Interviewer: The target is small ribosomal subunit protein uS8: MEKLPNVPQIKHKNMYTIGDLMIRLKNGYMSRKPSVECLYSNFSLALLDKLRQLEYIQSYSVGDDARKTITVELRYNDGRPAITGLKIFSKPGQRRYTSAKKLRPVLSNLGHAILSSPLGLITNHEARKKHVGGEFLFEIW

The starting antibody Fv is: VH: QVQLVQSGAEVKKPGASVKVSCKAFGYTFTDYLIHWVRQAPGQGLEWVGWIMPEEGYTNYAQKFQGRVTMTRDTSISTAYMELSRLRSDDTAVYYCARSESYTREADIWGQGTMVTVSS VL: DIQMTQSPSSVSASVGDRVTIACRASESIGVNLNWYQQRPGKAPQLLIYAAKLLQSGVPSRFSGSGSGTDFTLTINSLQPEDFATYYCQQGYSGSVTFGGGTKLEIK

Predicted structure:
């Protein structure tokens, strides 16, 4: 993996966290579960909070136990899952980067692209507004 | 032992610049943000900005835009903060602190550097 | 920027007392709220992160709660070493802000 001078890279452990968390969410919605669980990390907390802000999940809570398990309450709008699609772009072995100027709407602004940037986890809209590029992690709708 | 060690106290006149250093020990310097936080005598904590040591990206509080420059030298695990056009109300203890990139809790702090600006 | 408001600005208490300190954010920050203790003449030290998780080495008499905009730090059964200034801090938006601080003094 070659590092670009203007774009920070997320750590390998956080790339696996993206995959694990997104699969748990996808499977939870497909099974119509009220909630799913994942393990705490600084990255997973930041990612879940971004998804809550965008209303792709209802809420999340961090448990008191030694493992610090996070419980994620899934969101249903009139019985419909809040997440209907997901595409992971940046993967171990094939990193994907973009500039603010190259970003395009997801499903005509019905979905979101999520980037890792110097400002943290940001959407395609936030990246354009703040003129910041980053590592293109996934699209969600 | 994980620690941050800062350069010594500075006395400056109004209009001058100051450059404070912060050397990291006991961890991989490029894995964490370095924040700069100041505290005027008897006052609370004020965030100045942060730097991502590997990439060199910075984010400054609006109040300091145009007067602060944060840099680093990764070969010696050292971060720097330079504040220019000093005023008497810049008199403060300046701390460096490391944090995680996404949640930004500062778990290790330097001992602080007193910067005094007087005529 | 997200503004952080702490209350009270100071509190007097005795060893053994229970103290609660409040912190309010100007917009939702989820659980991205951290608490610090600063003893006189010393650098701040992290107590609590993610609103309620204790940093390693922090005694269990410290606890945090809240999410969204309203957060609290509670100290049960105060000890002499707990008389210090306490700060909340949000790490949510790329910029960092601190609360104004709460000075805990011995009565």
């Amino acid at each position: 993996m070659e590092k670009l001078p203007n774009v920070p890279q997320i750590k390998h452990k956080n790339m696996y966290t993206i995959g694990d968390l997104m699969i748990r969410l996808k499977n939870g919605y497909m099974s119509r579960k009220p909630s799913v669980e994942c393990l705490y990390s600084n990255f997973s907390l930041a990612l879940l909070d971004k998804l809550r802000q965008l209303e792709y999940i209802q809420s999340y809570s961090v448990g008191d136990d030694a493992r610090k398990t996070i419980t994620v309450e899934l969101r249903y709008n009139d019985g419909r899952p809040a997440i209907t699609g997901l595409k992971i772009f940046s993967k171990p072995g094939q990193r994907r980067y973009t500039s603010a100027k190259k970003l395009r709407p997801v499903l005509s602004n019905l979905g979101h692209a999520i980037l890792s940037s110097p400002l943290g986890l940001i959407t395609n809209h936030e990246a354009r507004k703040k003129h910041v590029g980053g590592e293109f992690l996934f699209e969600i709708w | 032992q994980v620690q941050l060690v800062q350069s010594g106290a500075e006395v400056k006149k109004p209009g001058a610049s100051v450059k404070v250093s912060c050397k990291a020990f006991g961890y991989t310097f490029t894995d964490y943000l370095i924040h700069w936080v100041r505290q005027a005598p008897g006052q609370g904590l004020e965030w100045v900005g942060w730097i991502m040591p590997e990439e060199g990206y910075t984010n400054y509080a609006q109040k300091f835009q145009g007067r602060v420059t944060m840099t680093r030298d990764t070969s010696i695990s050292t971060a720097y903060m330079e504040l220019s056009r000093l005023r008497s109300d810049d008199t403060a203890v300046y701390y460096c602190a490391r944090s995680e990139s996404y949640t930004r809790e500062a778990d290790i702090w330097g001992q602080g550097t007193m910067v005094t600006v007087s005529s | 920027d997200i503004q952080m408001t702490q209350s009270p600005s100071s509190v007097s208490a005795s060893v053994g007392d229970r103290v609660t300190i409040a912190c309010r954010a100007s917009e939702s920050i989820g659980v991205n709220l951290n608490w610090y203790q600063q003893r006189p003449g010393k650098a701040p030290q992290l107590l609590i992160y993610a609103a309620k998780l204790l940093q390693s080495g922090v005694p269990s008499r410290f606890s945090g709660s809240g999410s969204g905009t309203d957060f609290t730090l509670t100290i049960n059964s105060l000890q002499p070493e707990d008389f210090a200034t306490y700060y909340c801090q949000q790490g949510y938006s790329g910029s960092v802000t601190f609360g104004g601080g709460t000075k805990l003094e011995i009565k």

Designer: All structures and effects here are model predictions, and none has been checked by experiment.

Interviewer: Numbering sequentially along each chain, heavy (HC) and light (LC), what does LC V31K in CDR-L1 do?

Designer: The starting design has no reliable binding pose, so the valine's partners are unknown. With lysine, the modelled interaction gets weaker. The pose stays uncertain, leaving no contacts to explain why.

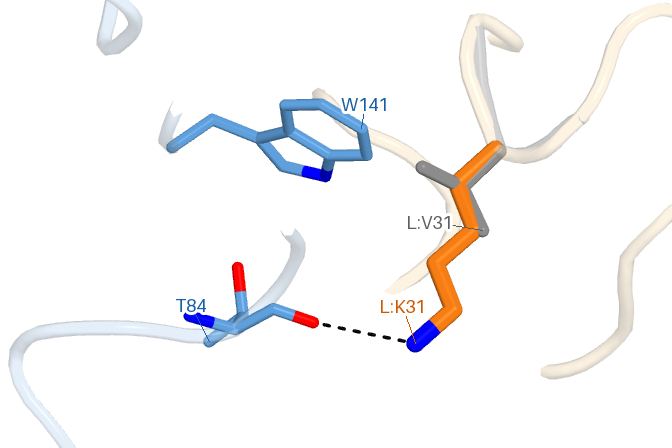
LC V31K near target Thr84 and Trp141, with the old binder laid onto the new pose, the old side chain gray, the new one orange and target residues blue. These views use one predicted model apiece and draw its polar contacts as dashes; the discussion ignores those that don't recur across predictions.

Interviewer: What about HC E100T with HC R104Y, in CDR-H3?

Designer: Neither original residue can be placed against the target. The pair is predicted to weaken binding. No clear pose emerges, and I can't separate the two effects.

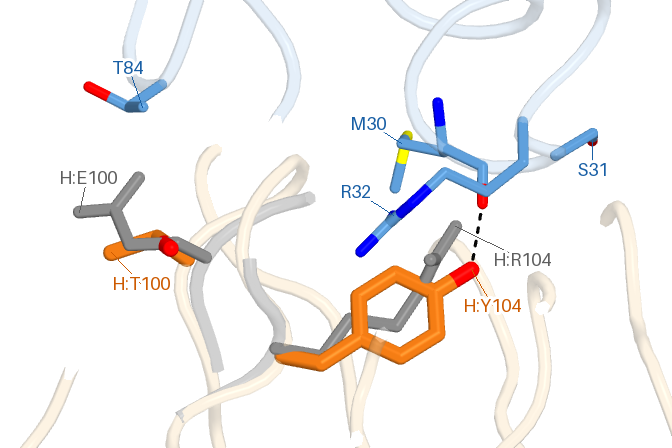
HC E100T and R104Y near target Met30, Ser31, Arg32 and Thr84, with the old binder laid onto the new pose.

Interviewer: And LC G30I in CDR-L1 with LC G94T in CDR-L3?

Designer: The glycines have no known partners either. This mutant is predicted to bind more weakly than the start, and its placement is too uncertain to suggest a cause.

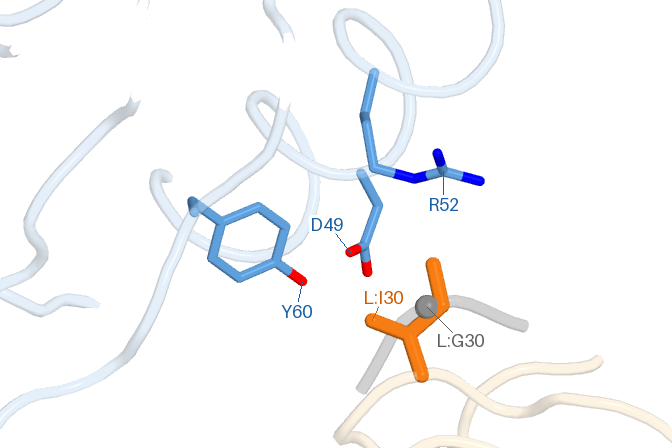
LC G30I with target Asp49, Arg52 and Tyr60.

Interviewer: Suppose HC R104N is paired with the framework mutation LC Y49F?

Designer: Again the original contacts are unknown, and the modelled interaction gets weaker. A charge and a hydroxyl go together, and without a dependable pose I can't blame either.

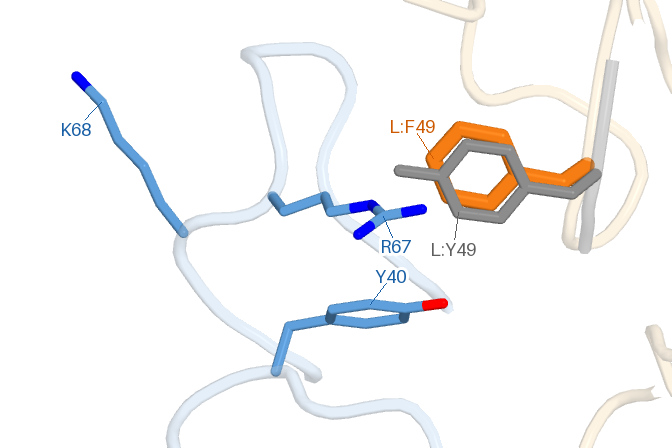
LC Y49F with target Tyr40, Arg67 and Lys68.

Interviewer: How does LC A50Y fare?

Designer: This CDR-L2 alanine has no assignable contacts in the starting design. Tyrosine is predicted to weaken binding, and the pose remains unresolved. The start is still the running best.

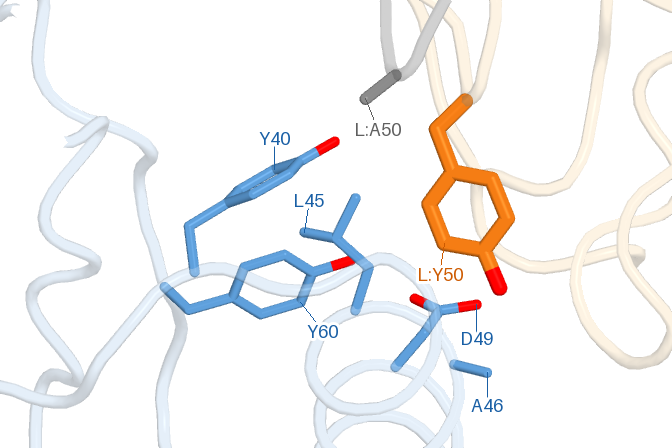
LC A50Y with target Tyr40, Leu45, Ala46, Asp49 and Tyr60.

Interviewer: What happens with HC E100N?

Designer: It replaces the CDR-H3 glutamate, whose partners are undefined. The mutant is predicted to bind far more tightly and becomes the running best. A credible pose now appears, with HC Asn100 resting against Asn42 in a target helix. Asparagine is shorter and uncharged, so it probably fits there without the cost of burying a carboxylate.

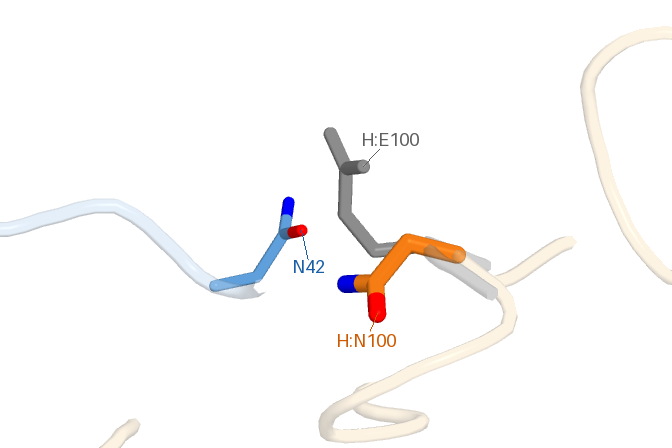
HC E100N with target Asn42.

Interviewer: From there, what does HC N100Q do?

Designer: It lengthens the side chain touching target Asn42 by one methylene, and the modelled interaction gets weaker. Yet glutamine keeps that contact and hydrogen-bonds to Asn42, as does the backbone of HC Tyr102. The contacts don't explain the loss, though the extra length may be awkward to accommodate.

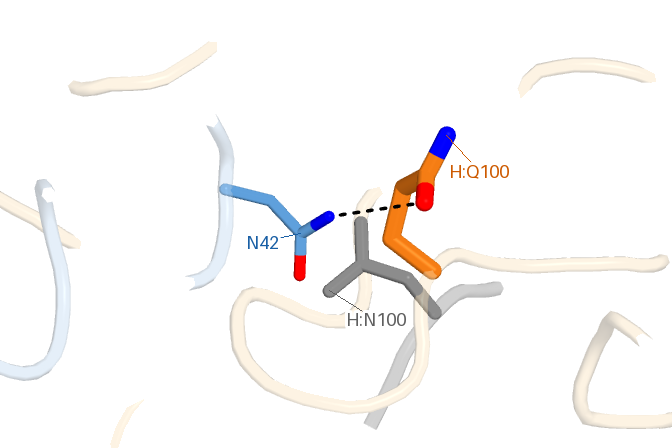
HC N100Q with target Asn42.

Interviewer: And HC R104L?

Designer: In the running best, this arginine hydrogen-bonds to the backbone of target Leu119. Leucine is predicted to weaken binding greatly, and the pose becomes unreliable. Its side chain cannot donate a hydrogen bond, which suggests that the arginine helps anchor CDR-H3 to this target loop.

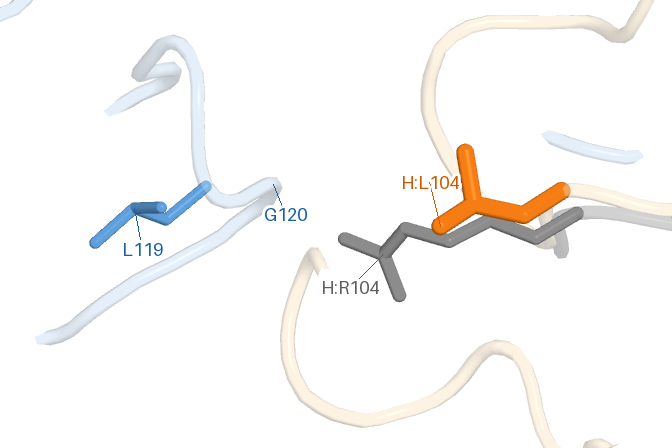
HC R104L with target Leu119 and Gly120.

Interviewer: What about HC N100Y?

Designer: An aromatic ring replaces the small amide beside target Asn42. The modelled interaction gets much weaker, and the binder no longer has a well-defined placement. Glutamate, glutamine and tyrosine all trail asparagine and are all larger, so limited room is a plausible reason.

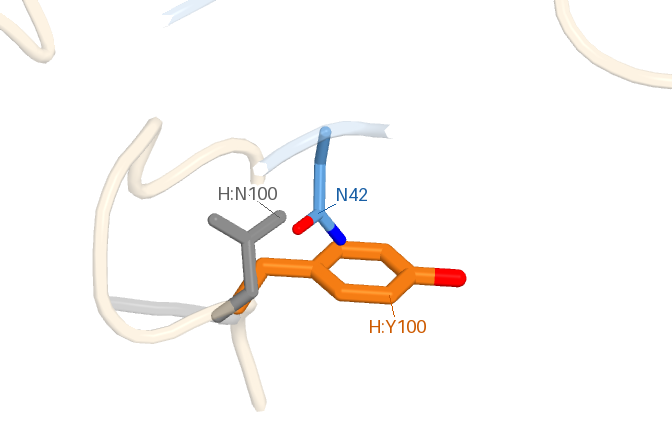
HC N100Y with target Asn42.

Interviewer: In CDR-L2, what does LC K52F change?

Designer: The lysine lies against target Val62, hydrogen-bonds to its backbone and forms a salt bridge with target Asp64. The mutant is predicted to bind far more weakly. Phenylalanine still touches Val62 but makes neither polar interaction, so hydrophobic contact alone seems a poor substitute here.

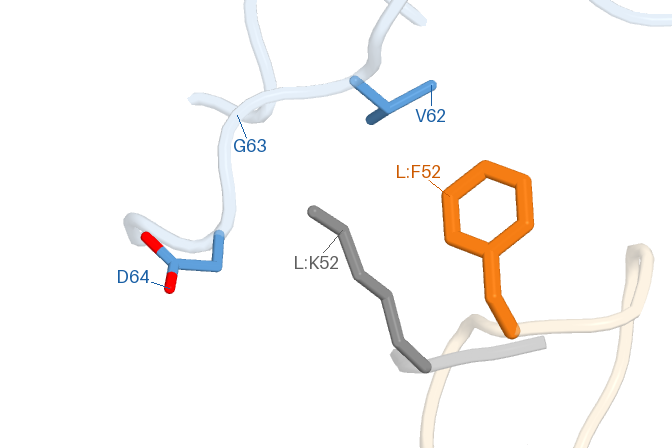
LC K52F with target Val62, Gly63 and Asp64.

Interviewer: How about LC G94P?

Designer: This CDR-L3 glycine makes no consistent contact with the target. Proline is predicted to strengthen binding and joins HC E100N in the running best. It sits against target Leu119, which HC Tyr57 now also reaches, while LC Val31 loses touch with target Tyr60. Proline probably helps by offering a compact nonpolar surface and stiffening the loop.

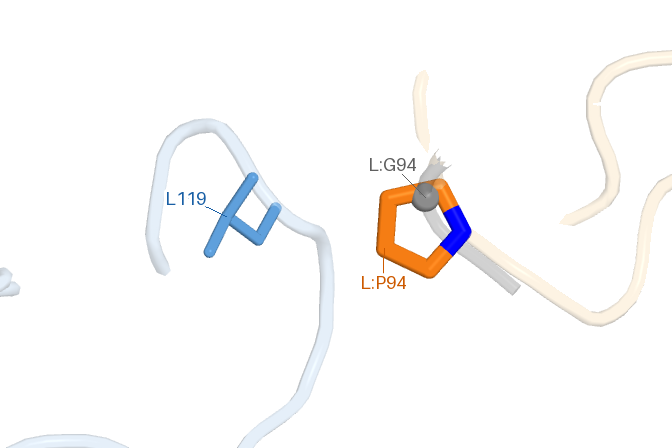
LC G94P with target Leu119.

Interviewer: What do HC E55V and HC Y57M do together in CDR-H2?

Designer: The glutamate touches target Asn6 and Pro8, and the tyrosine meets target Pro118, Leu119 and Val132. The modelled interaction gets stronger, so both mutations are carried forward. Valine keeps the glutamate's partners and adds target Val7, while methionine holds Pro118 and Leu119 but gives up Val132. HC Glu54 also gains a hydrogen bond to the backbone of target Gln9. Valine may suit the nonpolar Val7 and Pro8 better than a charged residue does, but neither mutation can be credited alone.

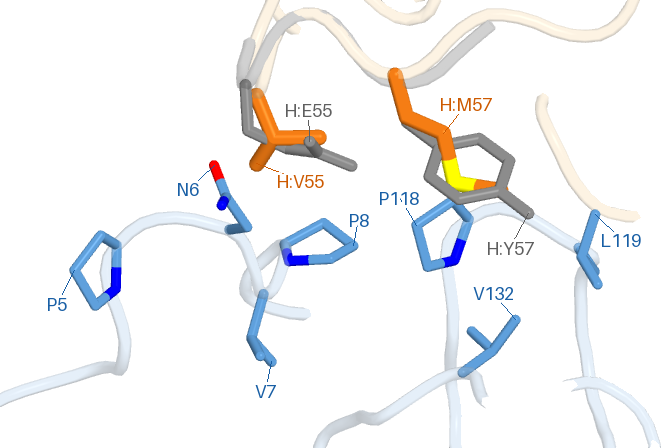
HC E55V and Y57M with target Asn6, Val7, Pro8, Pro118, Leu119 and Val132.

Interviewer: And HC M57W?

Designer: Methionine lies against target Pro118 and Leu119. With tryptophan, predicted binding is essentially unchanged, so methionine stays. The larger side chain keeps both contacts and reaches target Val132, which suggests that touching Val132 brings little net benefit.

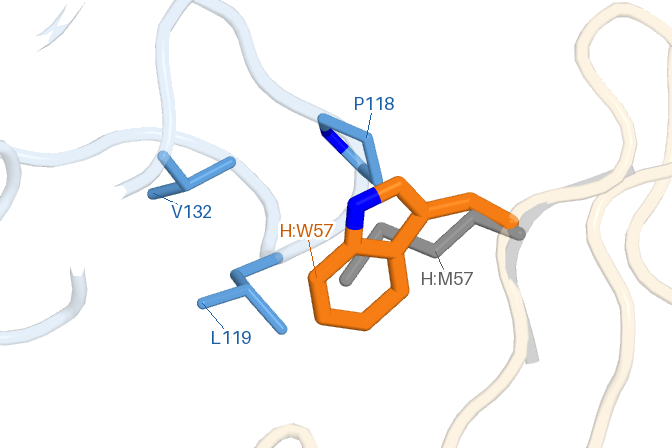
HC M57W with target Pro118, Leu119 and Val132.

Interviewer: What about HC V55Y with LC P94F?

Designer: The valine covers target Asn6, Val7 and Pro8, and the proline meets target Leu119. This mutant is predicted to bind more weakly, so neither mutation is kept. Both new rings retain those partners. Tyrosine adds a hydrogen bond to the Val7 backbone, and phenylalanine reaches target Ile122 and Lys130. HC Tyr102 and LC Val31 gain contacts too. However, HC Trp50 loses target Pro118, and HC Met52 and Glu54 lose their packing against Pro8. The added bulk may pry CDR-H2 away from these prolines, though either mutation could be responsible.

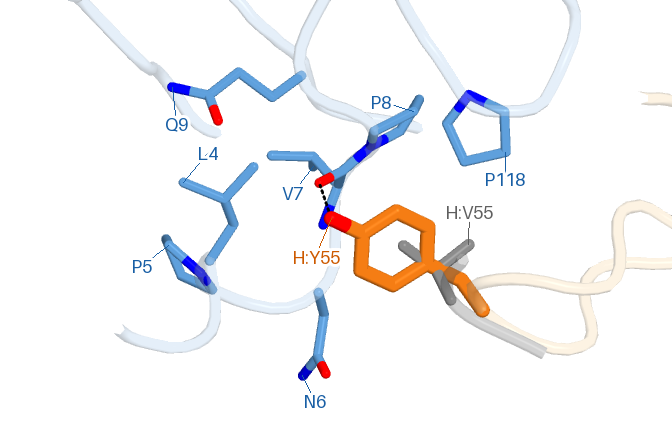
HC V55Y with target Leu4 through Gln9 and Pro118.

Interviewer: What does HC E54Y do?

Designer: This glutamate rests on target Pro8 and hydrogen-bonds to the backbone of target Gln9. Tyrosine is predicted to weaken binding sharply. The pose shifts, the ring lands against target Arg52 and Tyr60, and HC Val55 loses Pro8. The glutamate probably helps keep CDR-H2 aligned with the target's N-terminal loop.

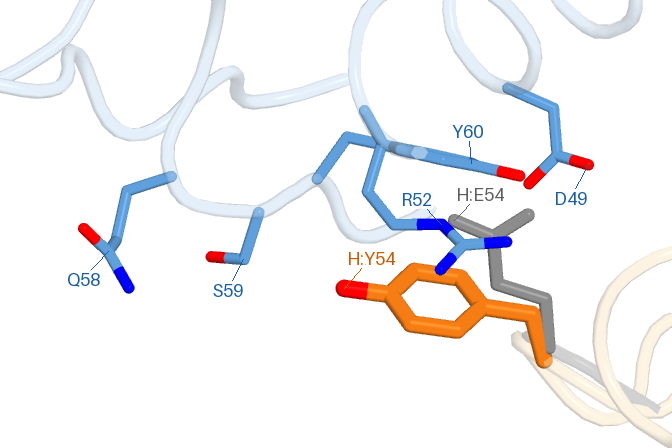
HC E54Y near target Asp49, Arg52, Gln58, Ser59 and Tyr60, with the old binder laid onto the new pose.

Interviewer: Which design comes out best overall?

Designer: The one carrying HC E55V, Y57M and E100N with LC G94P. It is predicted to bind far more tightly than the start, through a confidently modelled interface. Its sequence is: VH: QVQLVQSGAEVKKPGASVKVSCKAFGYTFTDYLIHWVRQAPGQGLEWVGWIMPEVGMTNYAQKFQGRVTMTRDTSISTAYMELSRLRSDDTAVYYCARSNSYTREADIWGQGTMVTVSS VL: DIQMTQSPSSVSASVGDRVTIACRASESIGVNLNWYQQRPGKAPQLLIYAAKLLQSGVPSRFSGSGSGTDFTLTINSLQPEDFATYYCQQGYSPSVTFGGGTKLEIK

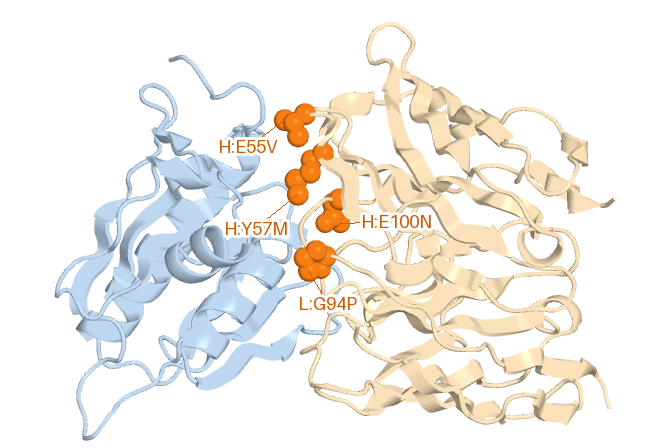
The whole final complex, with the target pale blue, the binder pale orange and side chains that differ from the start as orange spheres.

Interviewer: So what does this target want from a binder?

Designer: The predictions favor a short, neutral amide at HC position 100, against target Asn42. They also favor three charged residues that hydrogen-bond to the target's backbone: HC Arg104 to Leu119, HC Glu54 to Gln9, and LC Lys52 to Val62, with its salt bridge to target Asp64.

Around these, they favor nonpolar packing: proline at LC position 94 against target Leu119 and, as a pair, valine and methionine at HC positions 55 and 57, against the target loops carrying Pro8 and Pro118. Tryptophan serves about equally at HC position 57. HC Trp50, Met52 and Tyr102 also line the modelled interface, though no mutant probes them.

They disfavor larger residues at HC position 100, leucine or aromatic rings in place of the charged anchors, and bulky rings at HC position 55 and LC position 94 together. Extra contacts alone don't ensure stronger predicted binding, especially when they displace existing ones.